# Design review: a nanobody against a Pseudomonas DUF2513 protein

The target is a DUF2513 domain-containing protein from Pseudomonas, possibly a single domain of it, and the binder is a 118-residue nanobody.

Target sequence: MKRNTEFAVSLLLLLEQVEDAEGLARHQLKELVGQSKHASSLASEELWDALDYHLRLLESAGFVTITPSPEGMAHDDVELTWDGHDYLDVNRPSESFNLNVKWPS

Starting design: QVQLVESGGGLVQAGGSLRLSCAASGSSVSLDMVGWYRQAPGKQRDFLAVILSKGGTLYADSVKGRFTISRDNAKNTAYLQMNSLKVEDTAVYYCAATDKRTLRLGYWGQGTQVTVSS

All structures and shifts in binding described here come from computation, not measurement. Residues are numbered sequentially along each chain, without an antibody numbering scheme.

The starting design uses both its CDR loops and its framework. In CDR1, Met33 lies against the target helix bearing Gln28, Glu31 and Leu32. In CDR2, Leu52 meets target Leu24 and Gln28, Thr57 pairs its backbone with target Glu19, and Leu58 rests on target Gln17. In CDR3, Leu103 contacts target His27 and His75. Framework Tyr37, Arg45, Phe47 and Trp108, with CDR3 Ala96, hold the target loop from Leu99 to Pro104, and Tyr37 also hydrogen-bonds to target Gln35.

## CDR2 along target Gln17 to Ala21

The first design makes T57K, at the threonine whose backbone hydrogen-bonds to that of target Glu19. Against the start, it is predicted to be a better binder, and it becomes the working design. Lys57 keeps the backbone bond and adds a salt bridge to target Asp20, while binder Tyr59 settles against Glu19. A positive charge probably suits this acidic loop.

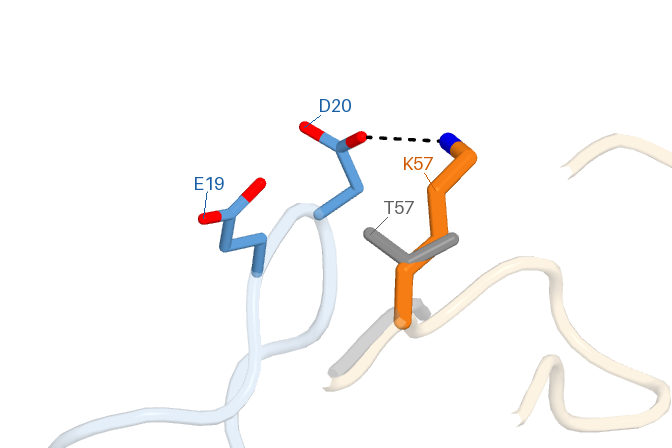
T57K beside target Glu19 and Asp20, with the old side chain gray, the new one orange and target residues blue. Throughout, dashed lines are the polar contacts of just the one model drawn; some don't hold up in repeat predictions, and the text doesn't count them.

L58Q puts an amide in place of a leucine that now touches target Leu14, Gln17 and Val18. Next to the working design, the variant is predicted to bind far worse. It cannot be placed reliably on the target, so its contacts are unknown, but a polar group is plausibly costly to bury in this largely nonpolar patch.

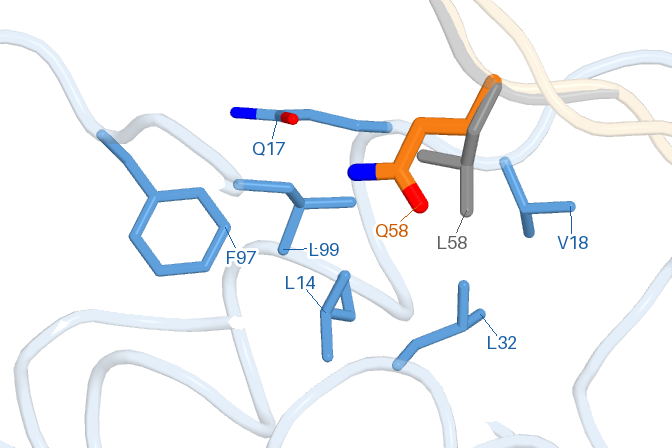
L58Q laid onto the earlier design's pose, near target Leu14, Gln17 and Val18.

L58V shortens the same leucine over target Leu14, Gln17 and Val18. The predicted verdict is neutral, and Leu58 stays. Valine retains Gln17 and Val18, and binder Val50 picks up target Leu32. A smaller aliphatic side chain seems sufficient here.

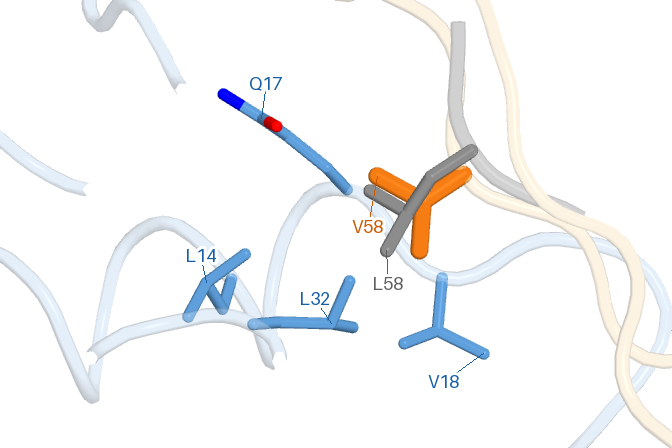
L58V with target Leu14, Gln17, Val18 and Leu32.

G56H adds a ring where glycine only grazes the target loop from Val18 to Ala21. The computed outcome is a large loss of binding. No dependable pose emerges; the position may lack room for a ring, or need a backbone shape that favors glycine.

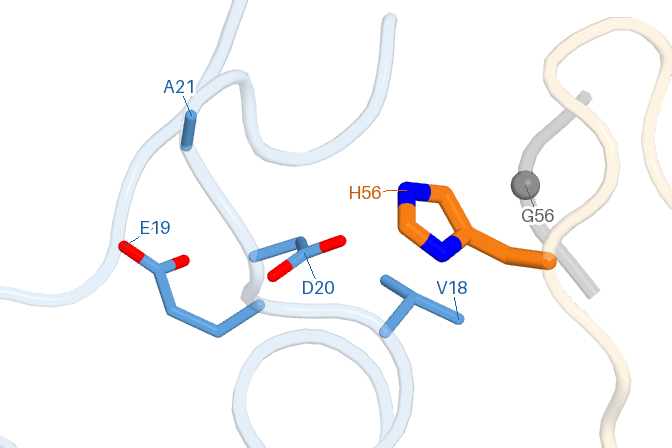
G56H beside target Val18, Glu19, Asp20 and Ala21.

## CDR1 and CDR3 at the target's His27 helix

D32Q lengthens and neutralizes an aspartate in faint contact with target His27 and Gln28. The change is predicted to leave a poorer binder than the working design. Gln32 leans on His27 and binder Trp108 gains target Val101, but binder Tyr37 and Ala96 lose target Trp103, which may outweigh those additions.

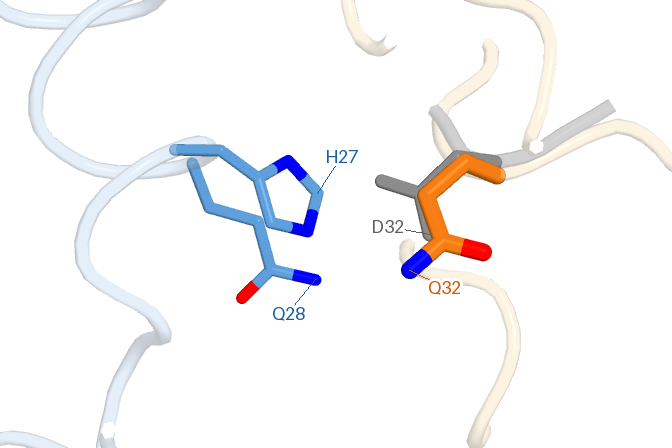
D32Q with target His27 and Gln28.

D32W puts a large aromatic group at that same lightly engaged spot by target His27 and Gln28. This variant is modelled to bind worse than the working design. Trp32 makes a backbone hydrogen bond to Gln28, binder Ser53 also bonds to Gln28, and binder Leu105 meets target Glu31. However, binder Ala96 and Leu103 lose target Trp103 and His75, respectively. Both larger residues at position 32 appear to disturb packing elsewhere.

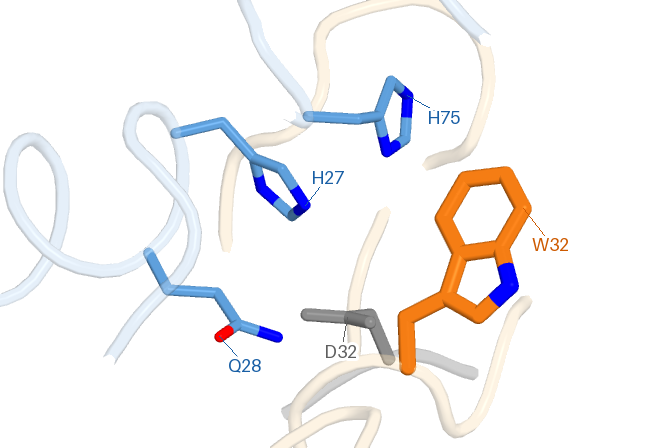
D32W with target His27, Gln28 and His75.

R104K replaces a CDR3 arginine that just brushes target Glu31. The modelled verdict is neutral, so arginine stays. Lysine only skims target Glu31 and Ser44, and keeping the same charge at a loose contact probably alters little.

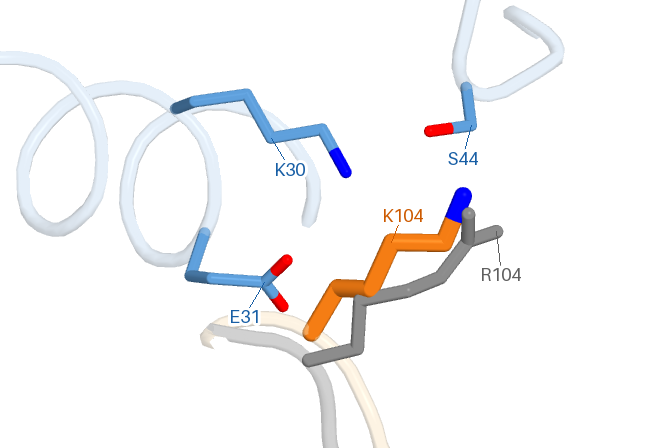
R104K near target Lys30, Glu31 and Ser44.

## CDR2 around target Val18 and Leu24

L58F sets an aromatic ring where leucine meets target Leu14, Gln17 and Val18. The predicted outcome is a loss of binding. Phenylalanine keeps those partners and also reaches target Leu24 and Leu32, so the contacts alone do not explain the result. The rigid ring may fit less comfortably despite touching more.

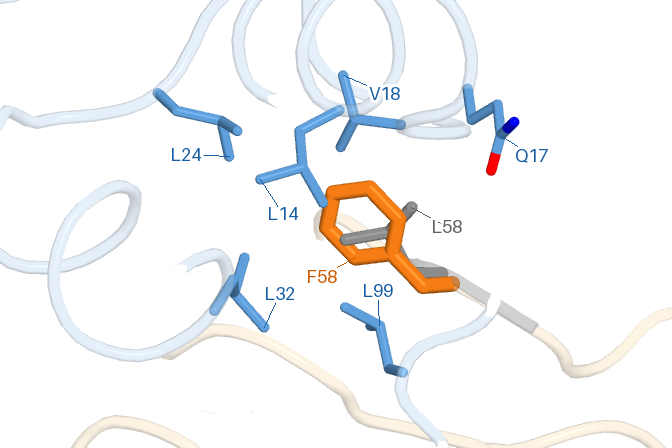
L58F among target Leu14, Gln17, Val18, Leu24 and Leu32.

L52G removes the side chain resting on target Leu24 and Gln28. Against the working design, it is predicted to give a far poorer binder. Glycine scarcely reaches Gln28, and binder Tyr37 loses its hydrogen bond to target Gln35. Binder Asp32 gains a hydrogen bond to target His27 and binder Lys54 a salt bridge to target Asp77, but these apparently cannot replace the leucine's packing.

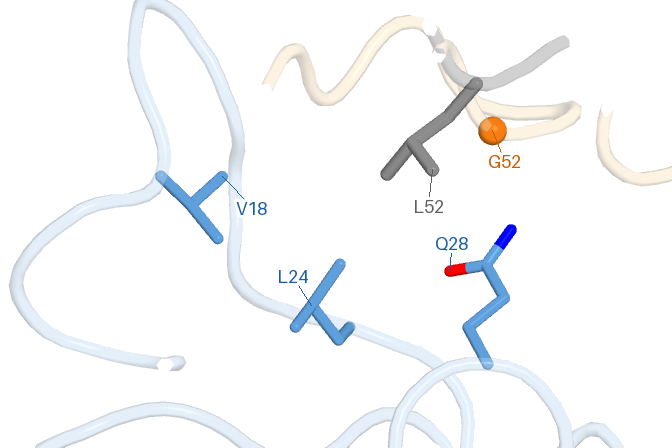
L52G with target Val18, Leu24 and Gln28.

G56F places a bulky hydrophobe at the glycine that skirts target Val18 to Ala21. The variant is expected to bind far worse than the working design. Phe56 contacts target Gln17 and Val18, and binder Asp61 bonds to target Ser96. Yet binder Lys57 loses its links to both Glu19 and Asp20, and binder Leu52 leaves target Leu24. Bulk here probably pries CDR2 away, which would also fit G56H.

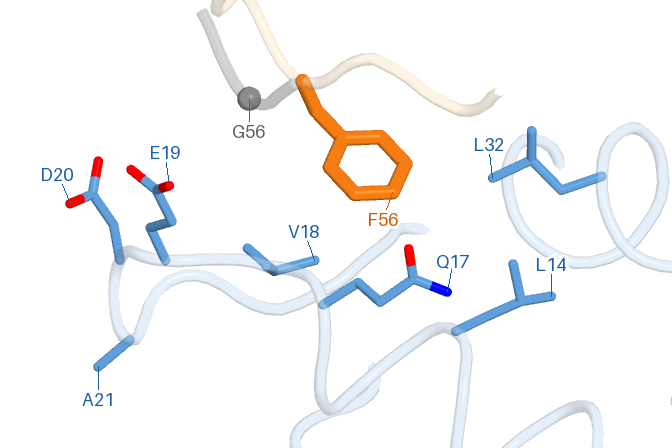
G56F beside the target stretch from Gln17 to Ala21.

## The edges of CDR3 and CDR2

L105K brings a charge to a CDR3 leucine lying against target Trp103. The computed verdict is a loss of binding. Lysine finds no stable partner on the target, although binder Asp32 gains a hydrogen bond to target His27. Giving up a nonpolar contact is the likely cost.

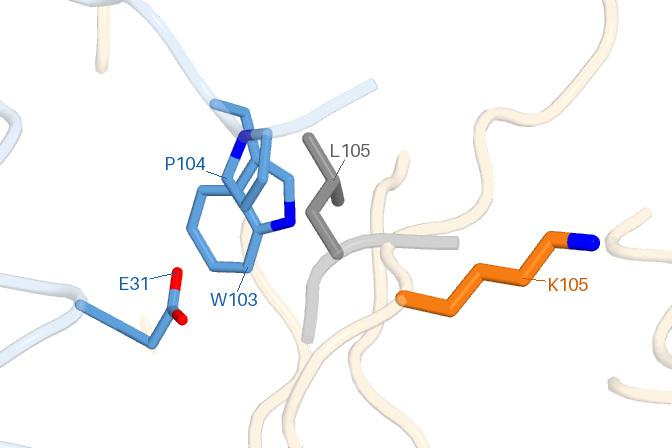
L105K with target Glu31, Trp103 and Pro104.

G55D adds an acid at a CDR2 glycine on the fringe of target Glu19 and Asp20. The predicted outcome is no real change in binding, and glycine stays. Aspartate remains just as peripheral. Binder Lys54 and Arg104 form salt bridges to target Asp77 and Glu31, respectively, and binder Ser53 bonds to target Gln28, while binder Ala96 loses target Trp103. These shifts may offset one another.

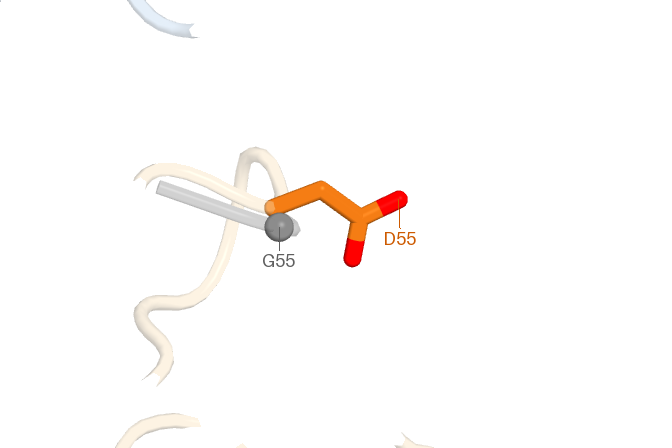
G55D, with no target residue close enough to be drawn.

R104E reverses the charge of the arginine that lightly touches target Glu31. It is predicted to make a better binder, and it joins T57K in the working design. In this model Glu104 only grazes target Lys30, Glu31 and Ser44, so no firm contact explains the gain. Attraction to Lys30 is plausible and fits the lack of benefit from R104K.

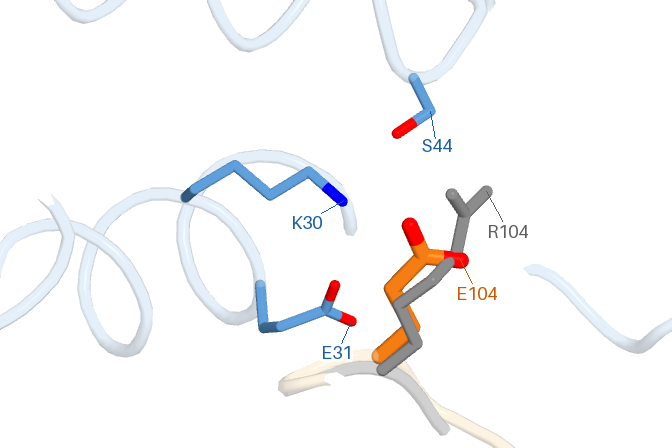
R104E near target Lys30, Glu31 and Ser44.

## Binder positions 33 and 58 on the target helices

M33F exchanges the flexible methionine on target Gln28 and Glu31 for a ring. Next to the updated working design, the variant is predicted to bind worse. Phe33 touches target Glu31 and Leu32 but no longer Gln28. Binder Leu105 gains a backbone hydrogen bond to Glu31, while binder Leu52 loses target Leu24. The ring probably follows the helix surface less well.

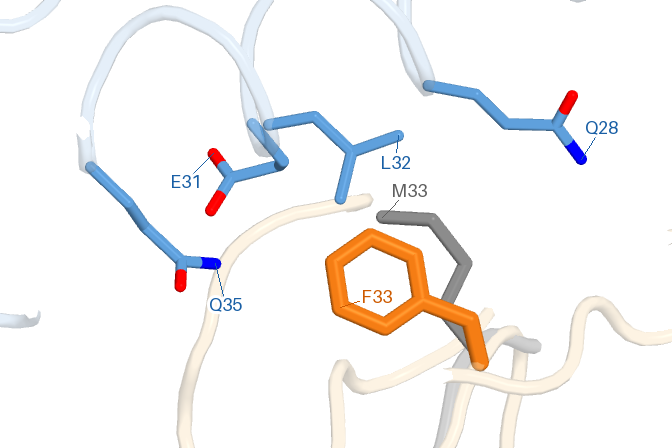
M33F against target Gln28, Glu31, Leu32 and Gln35.

L58I moves the branch point of the leucine, which here rests on target Leu14 and Gln17. The predicted verdict is a gain, and the working design now carries T57K, R104E and L58I. Isoleucine contacts target Gln17 and Val18, as valine does, so its partners alone do not explain the advantage. Valine's branching combined with leucine's volume may fill the site better.

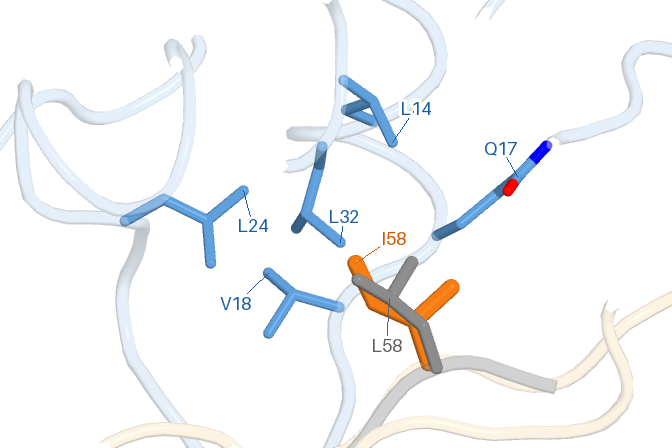
L58I among target Leu14, Gln17, Val18, Leu24 and Leu32.

M33Y puts a phenol where methionine now spans target Gln28, Glu31 and Leu32. The modelled outcome is a loss of binding. Tyrosine keeps Glu31 and Leu32 and hydrogen-bonds to target Gln35, while binder Glu104 gains contact with Glu31. Like phenylalanine, it gives up Gln28, which suggests that methionine's flexible reach matters.

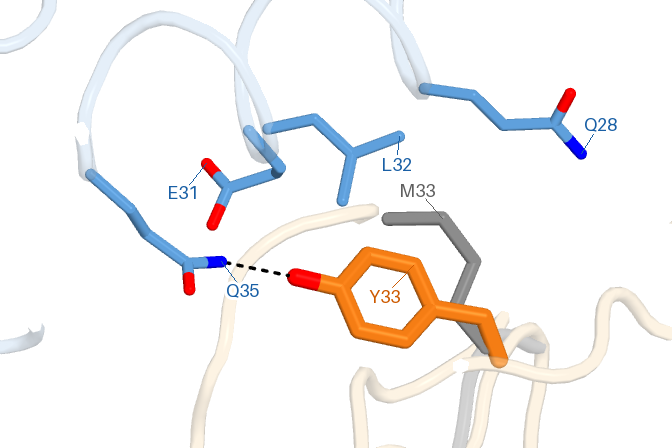
M33Y against target Gln28, Glu31, Leu32 and Gln35.

## CDR3 at target Glu31 and CDR2 at target Gln17 to Glu19

L105F enlarges a leucine whose contact is now a backbone hydrogen bond to target Glu31. Binding is predicted to be essentially unchanged, so the working design keeps leucine. Phe105 retains the bond and lies against target Glu31 and Val101. Binder Tyr37, Asp46 and Glu104 add contacts to target Gln35, Asn98 and Glu31, respectively, with no evident benefit. Taken with L105K, this suggests that nonpolar character matters more than size.

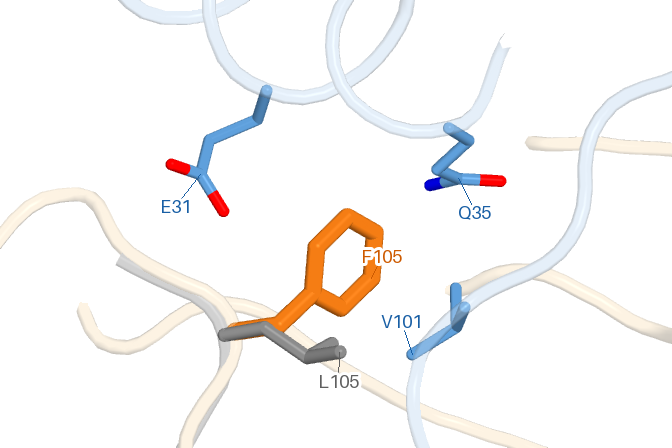
L105F with target Glu31, Gln35 and Val101.

I58W puts the largest side chain where isoleucine sits on target Gln17 and Val18. The variant is computed to bind far worse than the working design. Tryptophan touches target Leu14, Gln17, Phe97 and Leu99 and hydrogen-bonds to Gln17, but leaves Val18, and binder Leu52 loses target Leu24. The oversized ring probably displaces neighboring CDR2 packing.

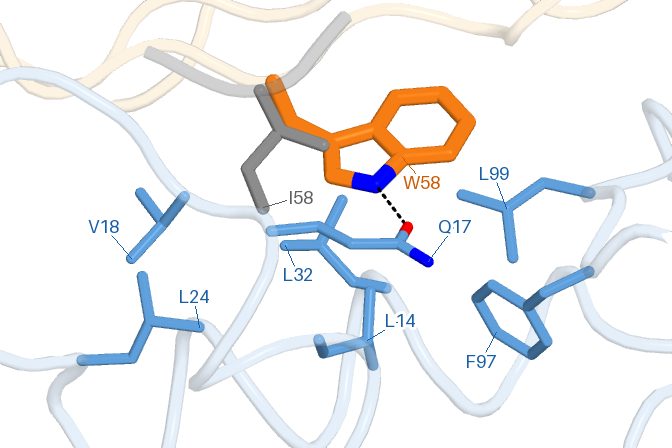
I58W among target Leu14, Gln17, Val18, Leu24, Phe97 and Leu99.

Y59H gives a smaller ring to the position where tyrosine leans on target Glu19. The predicted verdict is neutral, and tyrosine stays. Histidine hydrogen-bonds to Glu19, binder Lys57 adds packing there, and binder Arg45 bonds to the backbone of target Val101. The new contacts seem an even trade for the tyrosine's.

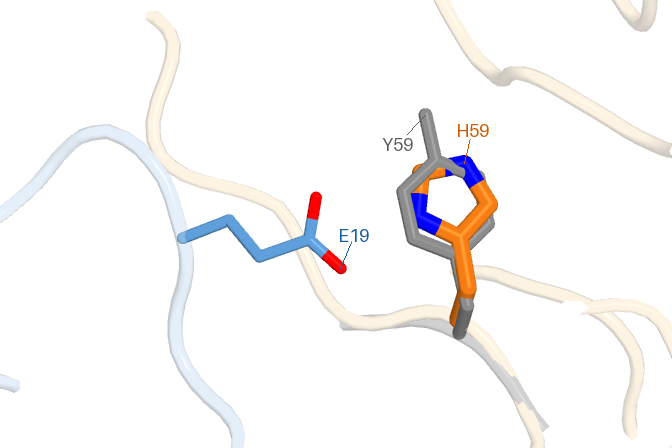
Y59H beside target Glu19.

## The whole interface

The best design carries T57K, L58I and R104E. It is predicted to bind far better than the start, with a confidently modelled interface. In this complex, binder Glu104 forms a salt bridge with target Lys30 and a hydrogen bond to target Ser44, supporting the charge explanation, and binder Asp32 hydrogen-bonds to target Gln28.

Final design: QVQLVESGGGLVQAGGSLRLSCAASGSSVSLDMVGWYRQAPGKQRDFLAVILSKGGKIYADSVKGRFTISRDNAKNTAYLQMNSLKVEDTAVYYCAATDKRTLELGYWGQGTQVTVSS

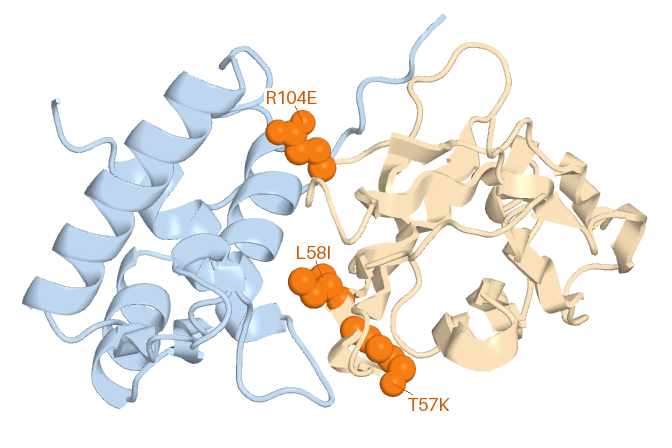
The final complex, with the target pale blue, the binder pale orange and the side chains changed by T57K, L58I and R104E as orange spheres.

The predictions favor a closely seated CDR2 and well-placed charges. On the binder, that means Lys57 facing target Asp20 with its backbone paired to target Glu19, an acid at 104 near target Lys30, and a branched aliphatic residue at 58, with isoleucine the best of those tried. They also favor keeping binder Leu52 on target Leu24, flexible Met33 on the helix, Gly56, Asp32 and a nonpolar residue at 105. The framework contacts around target Trp103 look worth preserving, though no design changes those residues directly.

The predictions argue against rings at binder positions 33, 56 and 58, glutamine at 58, larger residues at 32, lysine at 105 and removing the side chain at 52. Added contacts alone are a poor guide on this target, especially when they displace the packing and backbone pairing already in place.